The target is an HTH luxR-type domain-containing protein from an unclassified Methylosinus, possibly a single domain of it.

Target sequence: MSKKGLCFPGTNPADRLTPAEDQVMGLAAEGMTRKDIASALALREGTIHNRLSTIFDKLSARSMSEAVEAWRARREAA

Starting nanobody (VHH), numbered sequentially along the chain: QVQLQESGGGLVQAGGSLRLSCAVSGSDFIFNAMGWYRQAPGKQREFVASITSDGRTNYRDSVKGRFTISRDNAKNTVYLQMNSLKPEDTAVYYCNALYNPDEDSGDFDNYWGQGTQVTVSS

The two are predicted to dock like this:
């Protein structure tokens, strides 16, 4: 694997968040908008948008609030 | 091999100050951003501050006006000056560096230090 994600018991490795994706979700969970996250990480908003799209697919989420909820649940189960 | 090494943590009384340092070795990268995160026992890691390669800063609201992030590109080092420390600032502080030279990529590399303990007693 070229990028490491979080390891959850019983989860498919393809569904794991990478450390970079986990970092993005940590900022989102603190209430930062896409623009705030991009600013804090010195990345373009488009880069954050594309990364969030991948994260949403991995978390089976349709919104930021669903993604944050799923992300927190996965971390609790770990 | 990129390595980040924090220093400057310790025990301090409330109202005191500490200065954290993070030295990067094993690369000549110009990182897009460097920053500090912290984690208290039983809590998730949280953002504290970041500084971009051109010097723009971002801070967690609860530390604005008390903490100052700075960067010395010649030494490949980032600093966190922490003033007016409070017991709630107690945590392990982690240095972070982000590298994404293409900016159009959906991926970026992040690098983390091992952490330095900051304990603020009342």
């Amino acid at each position: 694997m070229s990028k490491k994600g979080l390891c959850f018991p019983g989860t498919n490795p393809a569904d794991r968040l990478t450390p970079a994706e986990d970092q993005v979700m940590g900022l989102a969970a603190e209430g930062m908008t896409r623009k705030d996250i991009a600013s804090a990480l010195a990345l373009r908003e488009g880069t954050i948008h594309n990364r969030l799209s991948t994260i949403f697919d991995k978390l089976s989420a349709r919104s930021m609030s669903e993604a944050v909820e799923a992300w927190r649940a996965r971390r609790e189960a770990a | 091999q990129v390595q980040l090494q924090e220093s400057g943590g310790g025990l301090v009384q409330a109202g005191g100050s500490l200065r954290l340092s993070c030295a990067v070795s094993g690369s000549d990268f110009i990182f897009n951003a460097m920053g500090w995160y912290r984690q208290a026992p039983g809590k998730q890691r949280e953002f504290v501050a970041s500084i971009t390669s051109d010097g723009r800063t971002n801070y967690r609201d609860s530390v604005k006006g008390r903490f100052t992030i700075s960067r010395d590109n010649a030494k490949n080092t980032v600093y966190l000056q922490m003033n007016s420390l409070k017991p709630e600032d107690t945590a392990v502080y982690y240095c972070n560096a982000l590298y994404n030279p293409d900016e159009d990529s959906g991926d970026f590399d992040n690098y983390w230090g091992q952490g330095t303990q900051v304990t603020v007693s009342s």

Every structure and outcome here is a computed prediction, and none has been tested by experiment.

## Candidate 1: F108S

The change F108S, in the binder's CDR3, gives a poorer predicted binder than the starting design. F108 packs against target A20 and L43, whereas serine only grazes target L43 and R51. The binder's D107 also loses its salt bridge to target R51. A small polar side chain probably cannot cover the nonpolar surface that the ring does. The starting sequence remains the working design.

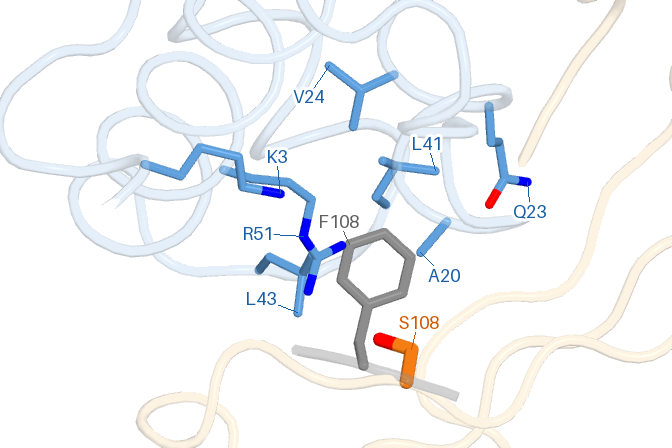
F108S near target A20, L43 and R51, with the old side chain in gray, the new one in orange and target residues in blue. Here and below, any dashes link polar atoms that lie close in one sampled model; the text counts only contacts that most of the models share.

## Candidate 2: N110M

For N110M, also in CDR3, the predicted effect is negative. N110 hydrogen-bonds to Q23 on a target helix, as do the binder's Y37 and N96. Methionine has no amide to continue that pairing, which may be the cost, but the complex is modelled too uncertainly to read its contacts. N110 stays.

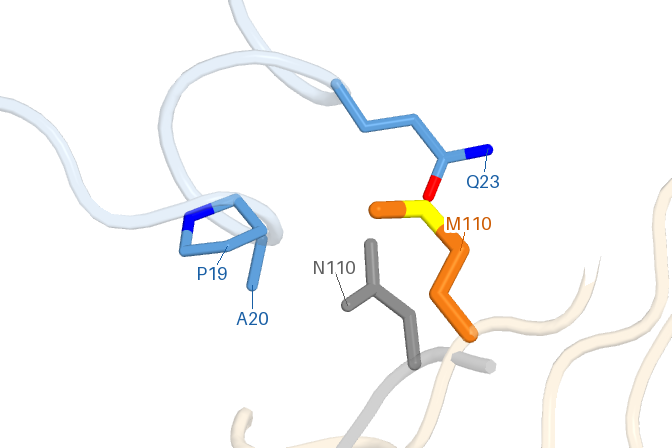
N110M beside target P19, A20 and Q23.

## Candidate 3: A33F

With A33F in CDR1, the nanobody is predicted to bind far more weakly. The methyl group of A33 rests against target L41, and with phenylalanine no reliable binding arrangement emerges. A plausible reading is that the ring needs more room than this spot offers. The change is dropped.

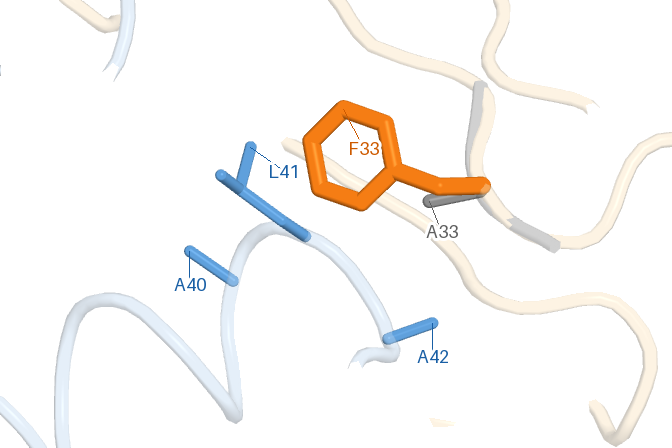
A33F laid onto the earlier design's pose, near target A40, L41 and A42.

## Candidate 4: A33P

A33P makes a much poorer predicted binder. Alanine's contact with target L41 again gives way to an uncertain complex. Proline is compact, so bulk is a less likely cause here. It restricts the backbone and removes an amide hydrogen, which could disturb the end of CDR1. Alanine is kept.

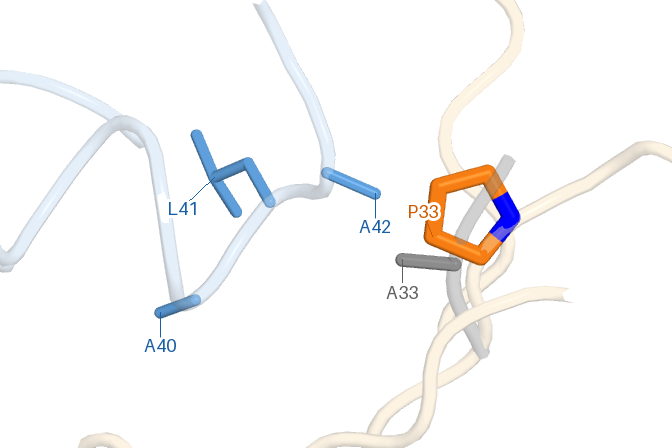
A33P placed on the earlier design's pose, beside target A40, L41 and A42.

## Candidate 5: F108V

The predicted effect of F108V is negative. Valine keeps phenylalanine's packing against target L43 but not against A20, and the binder's D107 loses its salt bridge to target R51. Nonpolar character alone seems insufficient, and the reach or flat shape of the ring may matter too. The working design is unchanged.

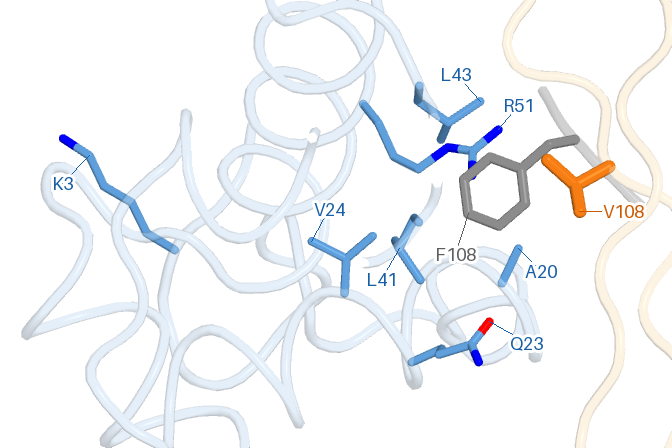
F108V among target A20, Q23, L43 and R51.

## Candidate 6: E103Y

Changing CDR3's E103 to tyrosine, E103Y, yields a nanobody predicted to bind more weakly. Glutamate packs against R44 in a target loop and forms a salt bridge with it. Tyrosine keeps only the hydrogen bond from its own backbone to target T47. Farther away, the binder's F47 loses its contacts with target E30 and A40, so the cost cannot be assigned to the missing charge alone. E103 stays.

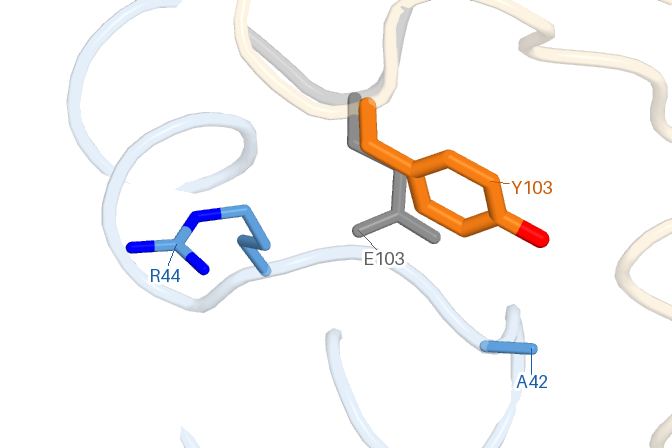
E103Y near target A42 and R44.

## Candidate 7: D107Y

D107Y, in CDR3, is a poorer predicted binder. Aspartate forms a salt bridge with R51 on a target helix, while the neutral tyrosine hardly reaches that arginine. The ring apparently offers nothing to replace the charge pair, though contacts elsewhere shift too, including the loss of binder W112 packing against target Q23. The change is not carried forward.

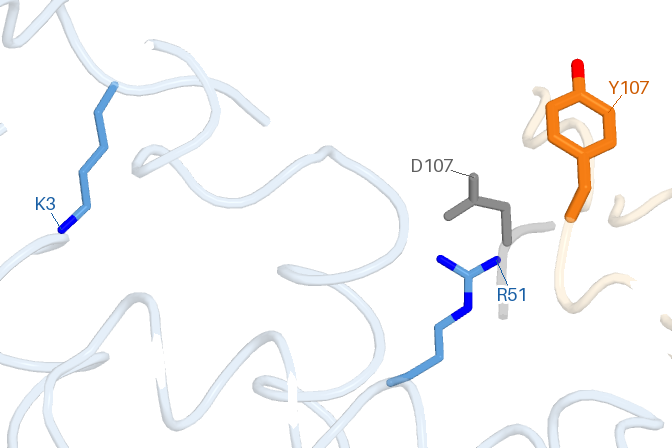
D107Y with target K3 and R51.

## Candidate 8: N58Y

For N58Y, in CDR2, the predicted effect is positive. Asparagine hydrogen-bonds to the side chain and backbone of target S39 and packs against A40. Tyrosine gives up those bonds, stays against A40 and extends to target M32. The binder's R56 also lets go of target S39, while its Y37 gains packing against target L27.

Hydrogen bonds at an exposed site compete with water, so covering nonpolar surface with a ring may be worth more here. N58Y enters the working design.

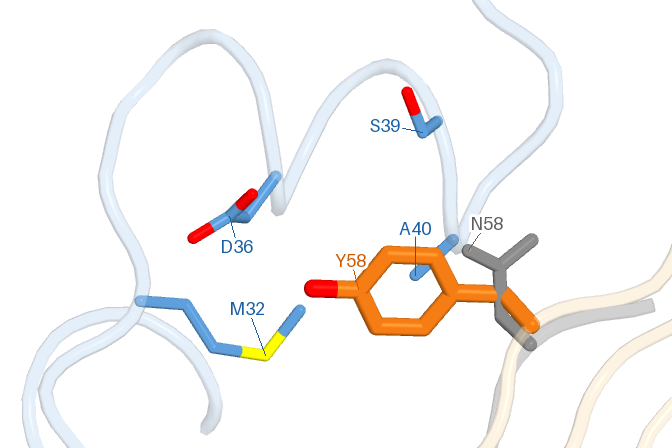
N58Y beside target M32, D36, S39 and A40.

## Candidate 9: E103D

With E103D, the nanobody is predicted to bind more weakly than the working design, which now carries Y58. Aspartate retains glutamate's salt bridge and packing with target R44, and adds hydrogen bonds to R44 and T47. These local gains do not explain the outcome.

Elsewhere, the binder's F47 loses contact with target E30 and A40, as it does with E103Y, and its W112 comes away from target Q23. A change at this loop position may shift how the framework sits. Glutamate is retained.

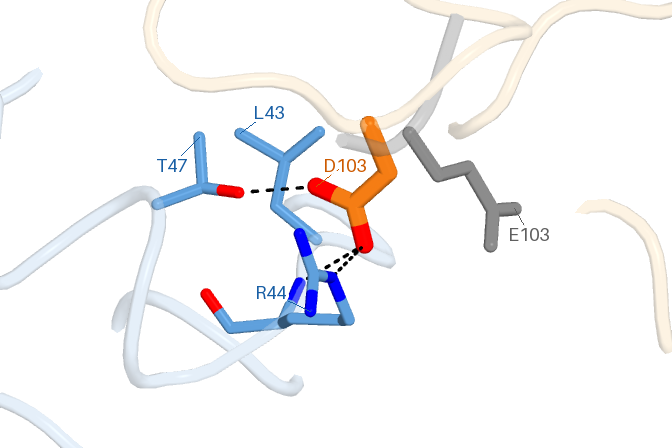
E103D near target L43, R44 and T47.

## Candidate 10: F108N

F108N has a strongly negative predicted effect. In the working design, the ring lies against target A20, V24, L43 and R51, and with asparagine the binder cannot be placed reliably. A polar amide is presumably a poor substitute on this largely nonpolar patch. F108 stays.

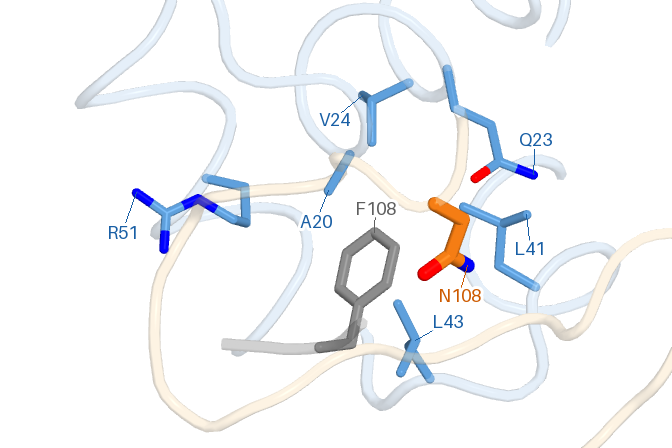
F108N overlaid on the earlier design's pose, among target A20, V24, L43 and R51.

## Candidate 11: N100Y

The CDR3 change N100Y produces a better predicted binder. Asparagine packs against target L43, and tyrosine keeps that contact while adding a hydrogen bond to the backbone of target L41. Its ring and hydroxyl seem well suited to a site where a leucine lies next to accessible backbone.

The gain comes even though the binder's D107 loses its salt bridge to target R51 and its N110 loses contact with target P19. That salt bridge therefore looks dispensable in this setting. Y100 joins Y58 in the working design.

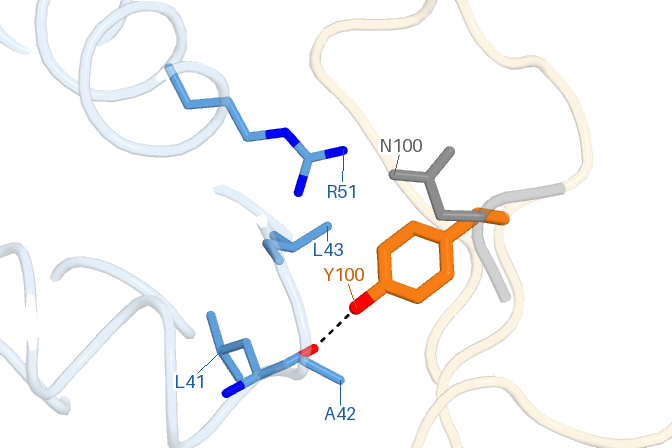
N100Y beside target L41, A42, L43 and R51.

## Candidate 12: A33V

A33V gives a nanobody predicted to bind more tightly. By now alanine only brushes target L41 and A42, and valine just as lightly touches A40, L41 and A42. Some packing is lost, between binder T52 and target A42, binder Y58 and target M32, and binder L98 and target L41.

The contacts do not explain the gain. Valine may fill a little space or steady the local backbone, without the bulk of phenylalanine or the constraints of proline. The working design now carries V33, Y58 and Y100.

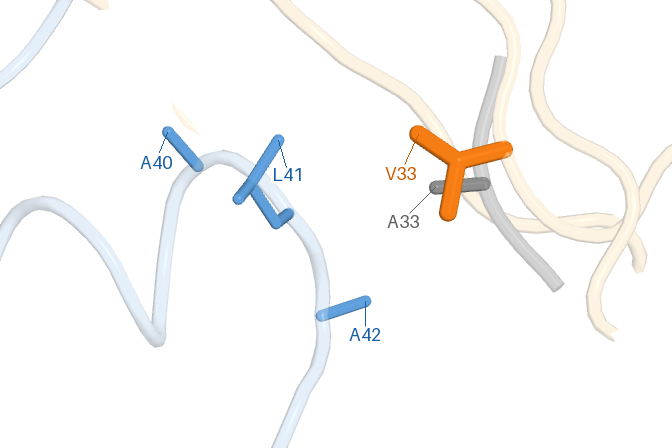
A33V next to target A40, L41 and A42.

## Candidate 13: F108S

Made in this updated background, F108S has a negative predicted effect. Phenylalanine now packs against target A20, Q23 and L41, while serine makes only glancing contact with A20. The framework also loses packing, at binder Y37 against target L27 and binder W112 against target Q23. The ring's neighbors have shifted, yet it still appears to support the interface. F108 is kept.

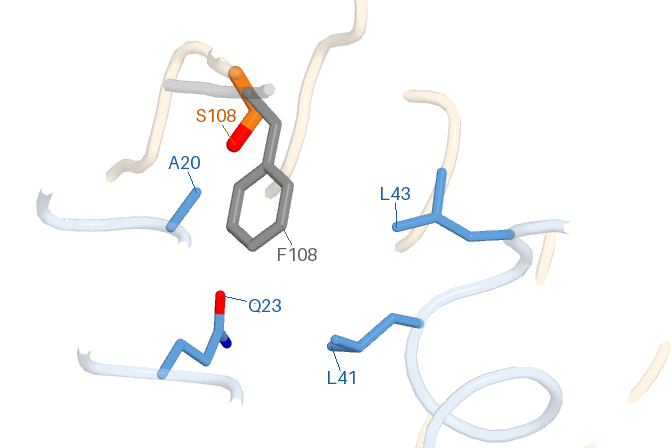
F108S among target A20, Q23, L41 and L43.

## Candidate 14: E103P

E103P leaves predicted binding about the same. In the current working design, glutamate has no salt bridge to target R44 and only skims target L43 and T47, as does proline. With so little contact, there is probably little to lose, unlike in the earlier backgrounds where tyrosine and aspartate were tried. The change is not adopted.

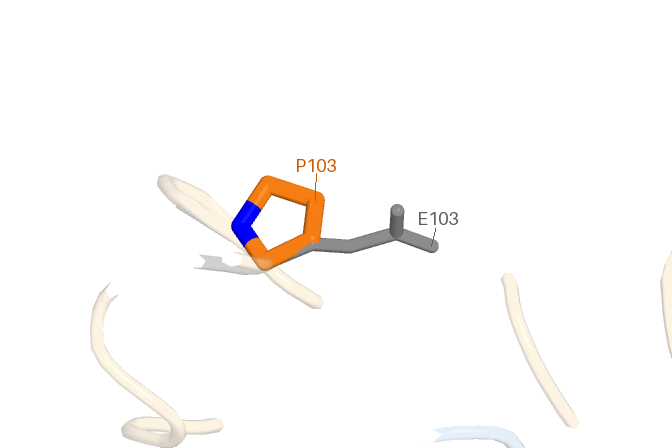
E103P, with no target residue near enough to be drawn.

## Candidate 15: N32D

The predicted effect of N32D, in CDR1, is roughly neutral. Neither asparagine nor aspartate holds a consistent contact with the target, so the added negative charge has no evident partner. N32 remains.

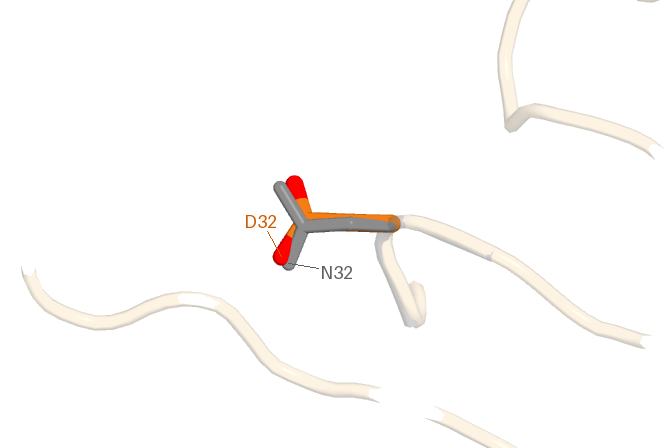
N32D, shown without target residues because none lies close by.

## Candidate 16: I30S

With I30S, also in CDR1, the nanobody is predicted to bind about as tightly as before. Swapping a nonpolar side chain for a small polar one is a large chemical step, but neither has a lasting target contact, which probably explains the tolerance. The working design keeps I30.

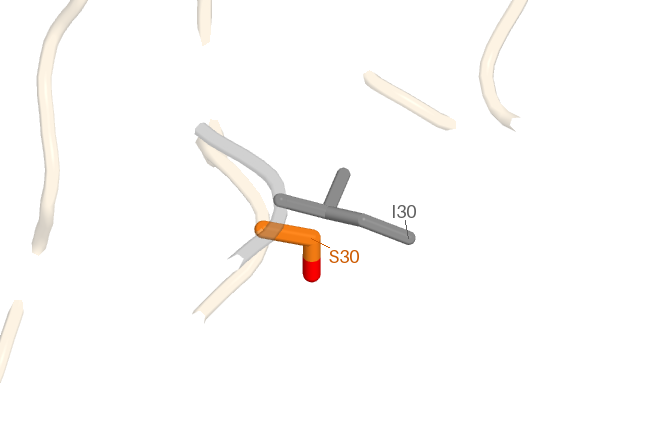
I30S, with no target residue within drawing range.

## Candidate 17: D28T

D28T makes little difference to predicted binding. It removes a negative charge from CDR1, where neither aspartate nor threonine steadily engages the target. Together with positions 30 and 32, this suggests that much of the loop contributes little directly. D28 stays.

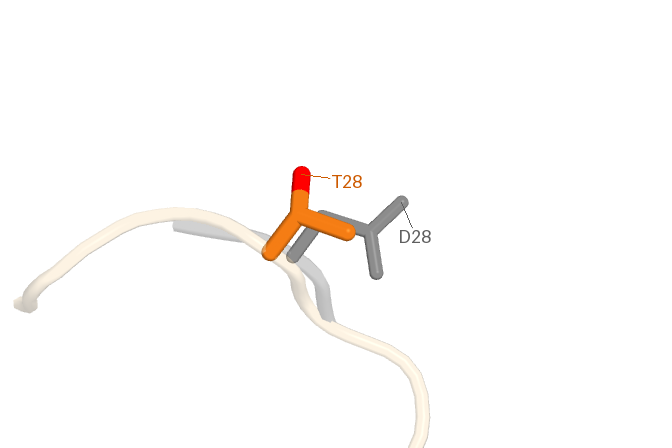
D28T, too far from the target for any target residue to be drawn.

## Candidate 18: F108T

F108T is a poorer predicted binder. Threonine trades the ring's packing against target A20, Q23 and L41 for a hydrogen bond to target R51. The binder's Y100 and E103 gain hydrogen bonds to the target backbone at A42 and R44, respectively, while its W112 leaves target Q23. The new polar contacts apparently do not repay the lost packing, and the change is dropped.

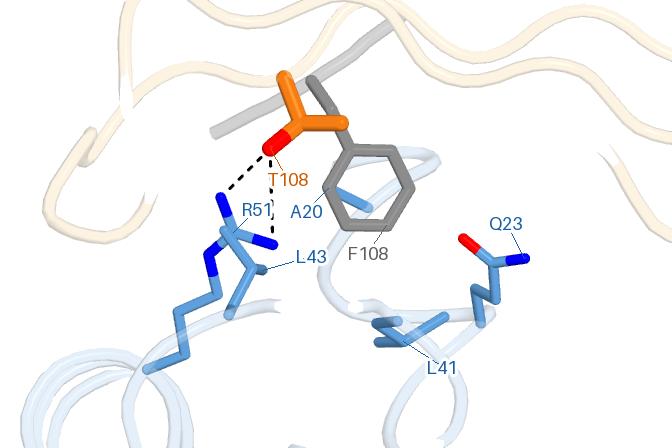
F108T near target A20, Q23, L41 and R51.

## Candidate 19: F108L

With F108L, the nanobody is predicted to bind much more weakly. Leucine packs against target A20 but loses the ring's contacts with Q23 and L41, and a regained salt bridge between binder E103 and target R44 does not compensate. Even a sizeable nonpolar side chain falls short, which suggests that the ring's shape matters. The contacts do not explain why the drop is so large. F108 is retained.

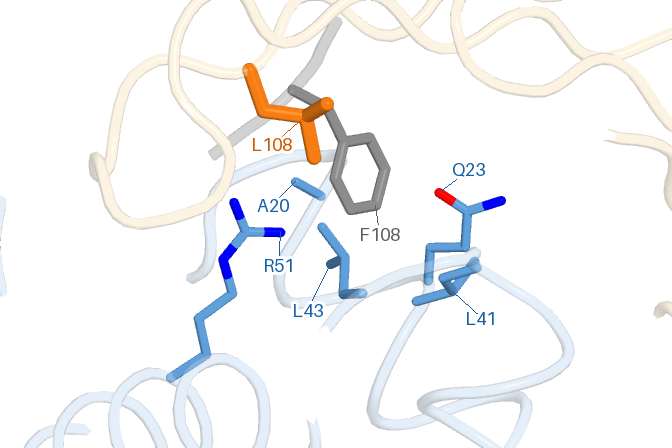
F108L among target A20, Q23, L41 and L43.

## What this target wants from a binder

The best design overall is that of candidate 12, which carries A33V, N58Y and N100Y and is a far better predicted binder than the starting nanobody. Its interface is modelled with confidence.

Final sequence: QVQLQESGGGLVQAGGSLRLSCAVSGSDFIFNVMGWYRQAPGKQREFVASITSDGRTYYRDSVKGRFTISRDNAKNTVYLQMNSLKPEDTAVYYCNALYYPDEDSGDFDNYWGQGTQVTVSS

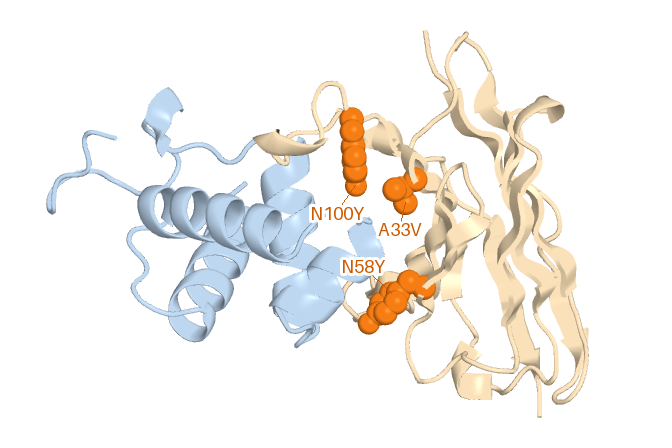
The whole final complex, with the target in pale blue, the binder in pale orange and side chains that differ from the start as orange spheres.

The predictions favor aromatic side chains at binder positions 58, 100 and 108. F108 covers target A20, Q23 and L41, and every replacement tried, polar or aliphatic, is predicted to bind more weakly. The two tyrosines combine packing with hydrogen bonding. In the final model, Y58 lies against target S39 and A40 and bonds to D36, while Y100 lies against target L43 and bonds to the backbone of L41. At position 33, the predictions favor valine over alanine and strongly disfavor phenylalanine and proline.

Target Q23 is modelled with hydrogen bonds from binder Y37, N96 and N110 and packing from W112. Of these positions only 110 was varied, and there the predictions favor asparagine over methionine.

The other contacts were not tested directly. Binder Y37 and F47 pack against target L27, binder F47 and S50 engage target A40, and binder Q44 rests on target W71. Binder R60 and D104 form salt bridges with target E30 and R44, respectively, while binder E46 sits close to the like-charged E30.

The changes tried at binder positions 28, 30 and 32 make little predicted difference, as does proline at 103 in the final background. Tyrosine or aspartate at 103 and tyrosine at 107 are disfavored in the earlier backgrounds. Overall, the predictions favor well-fitted aromatic packing with polar partners for target Q23, and they disfavor giving up that packing for extra hydrogen bonds or salt bridges.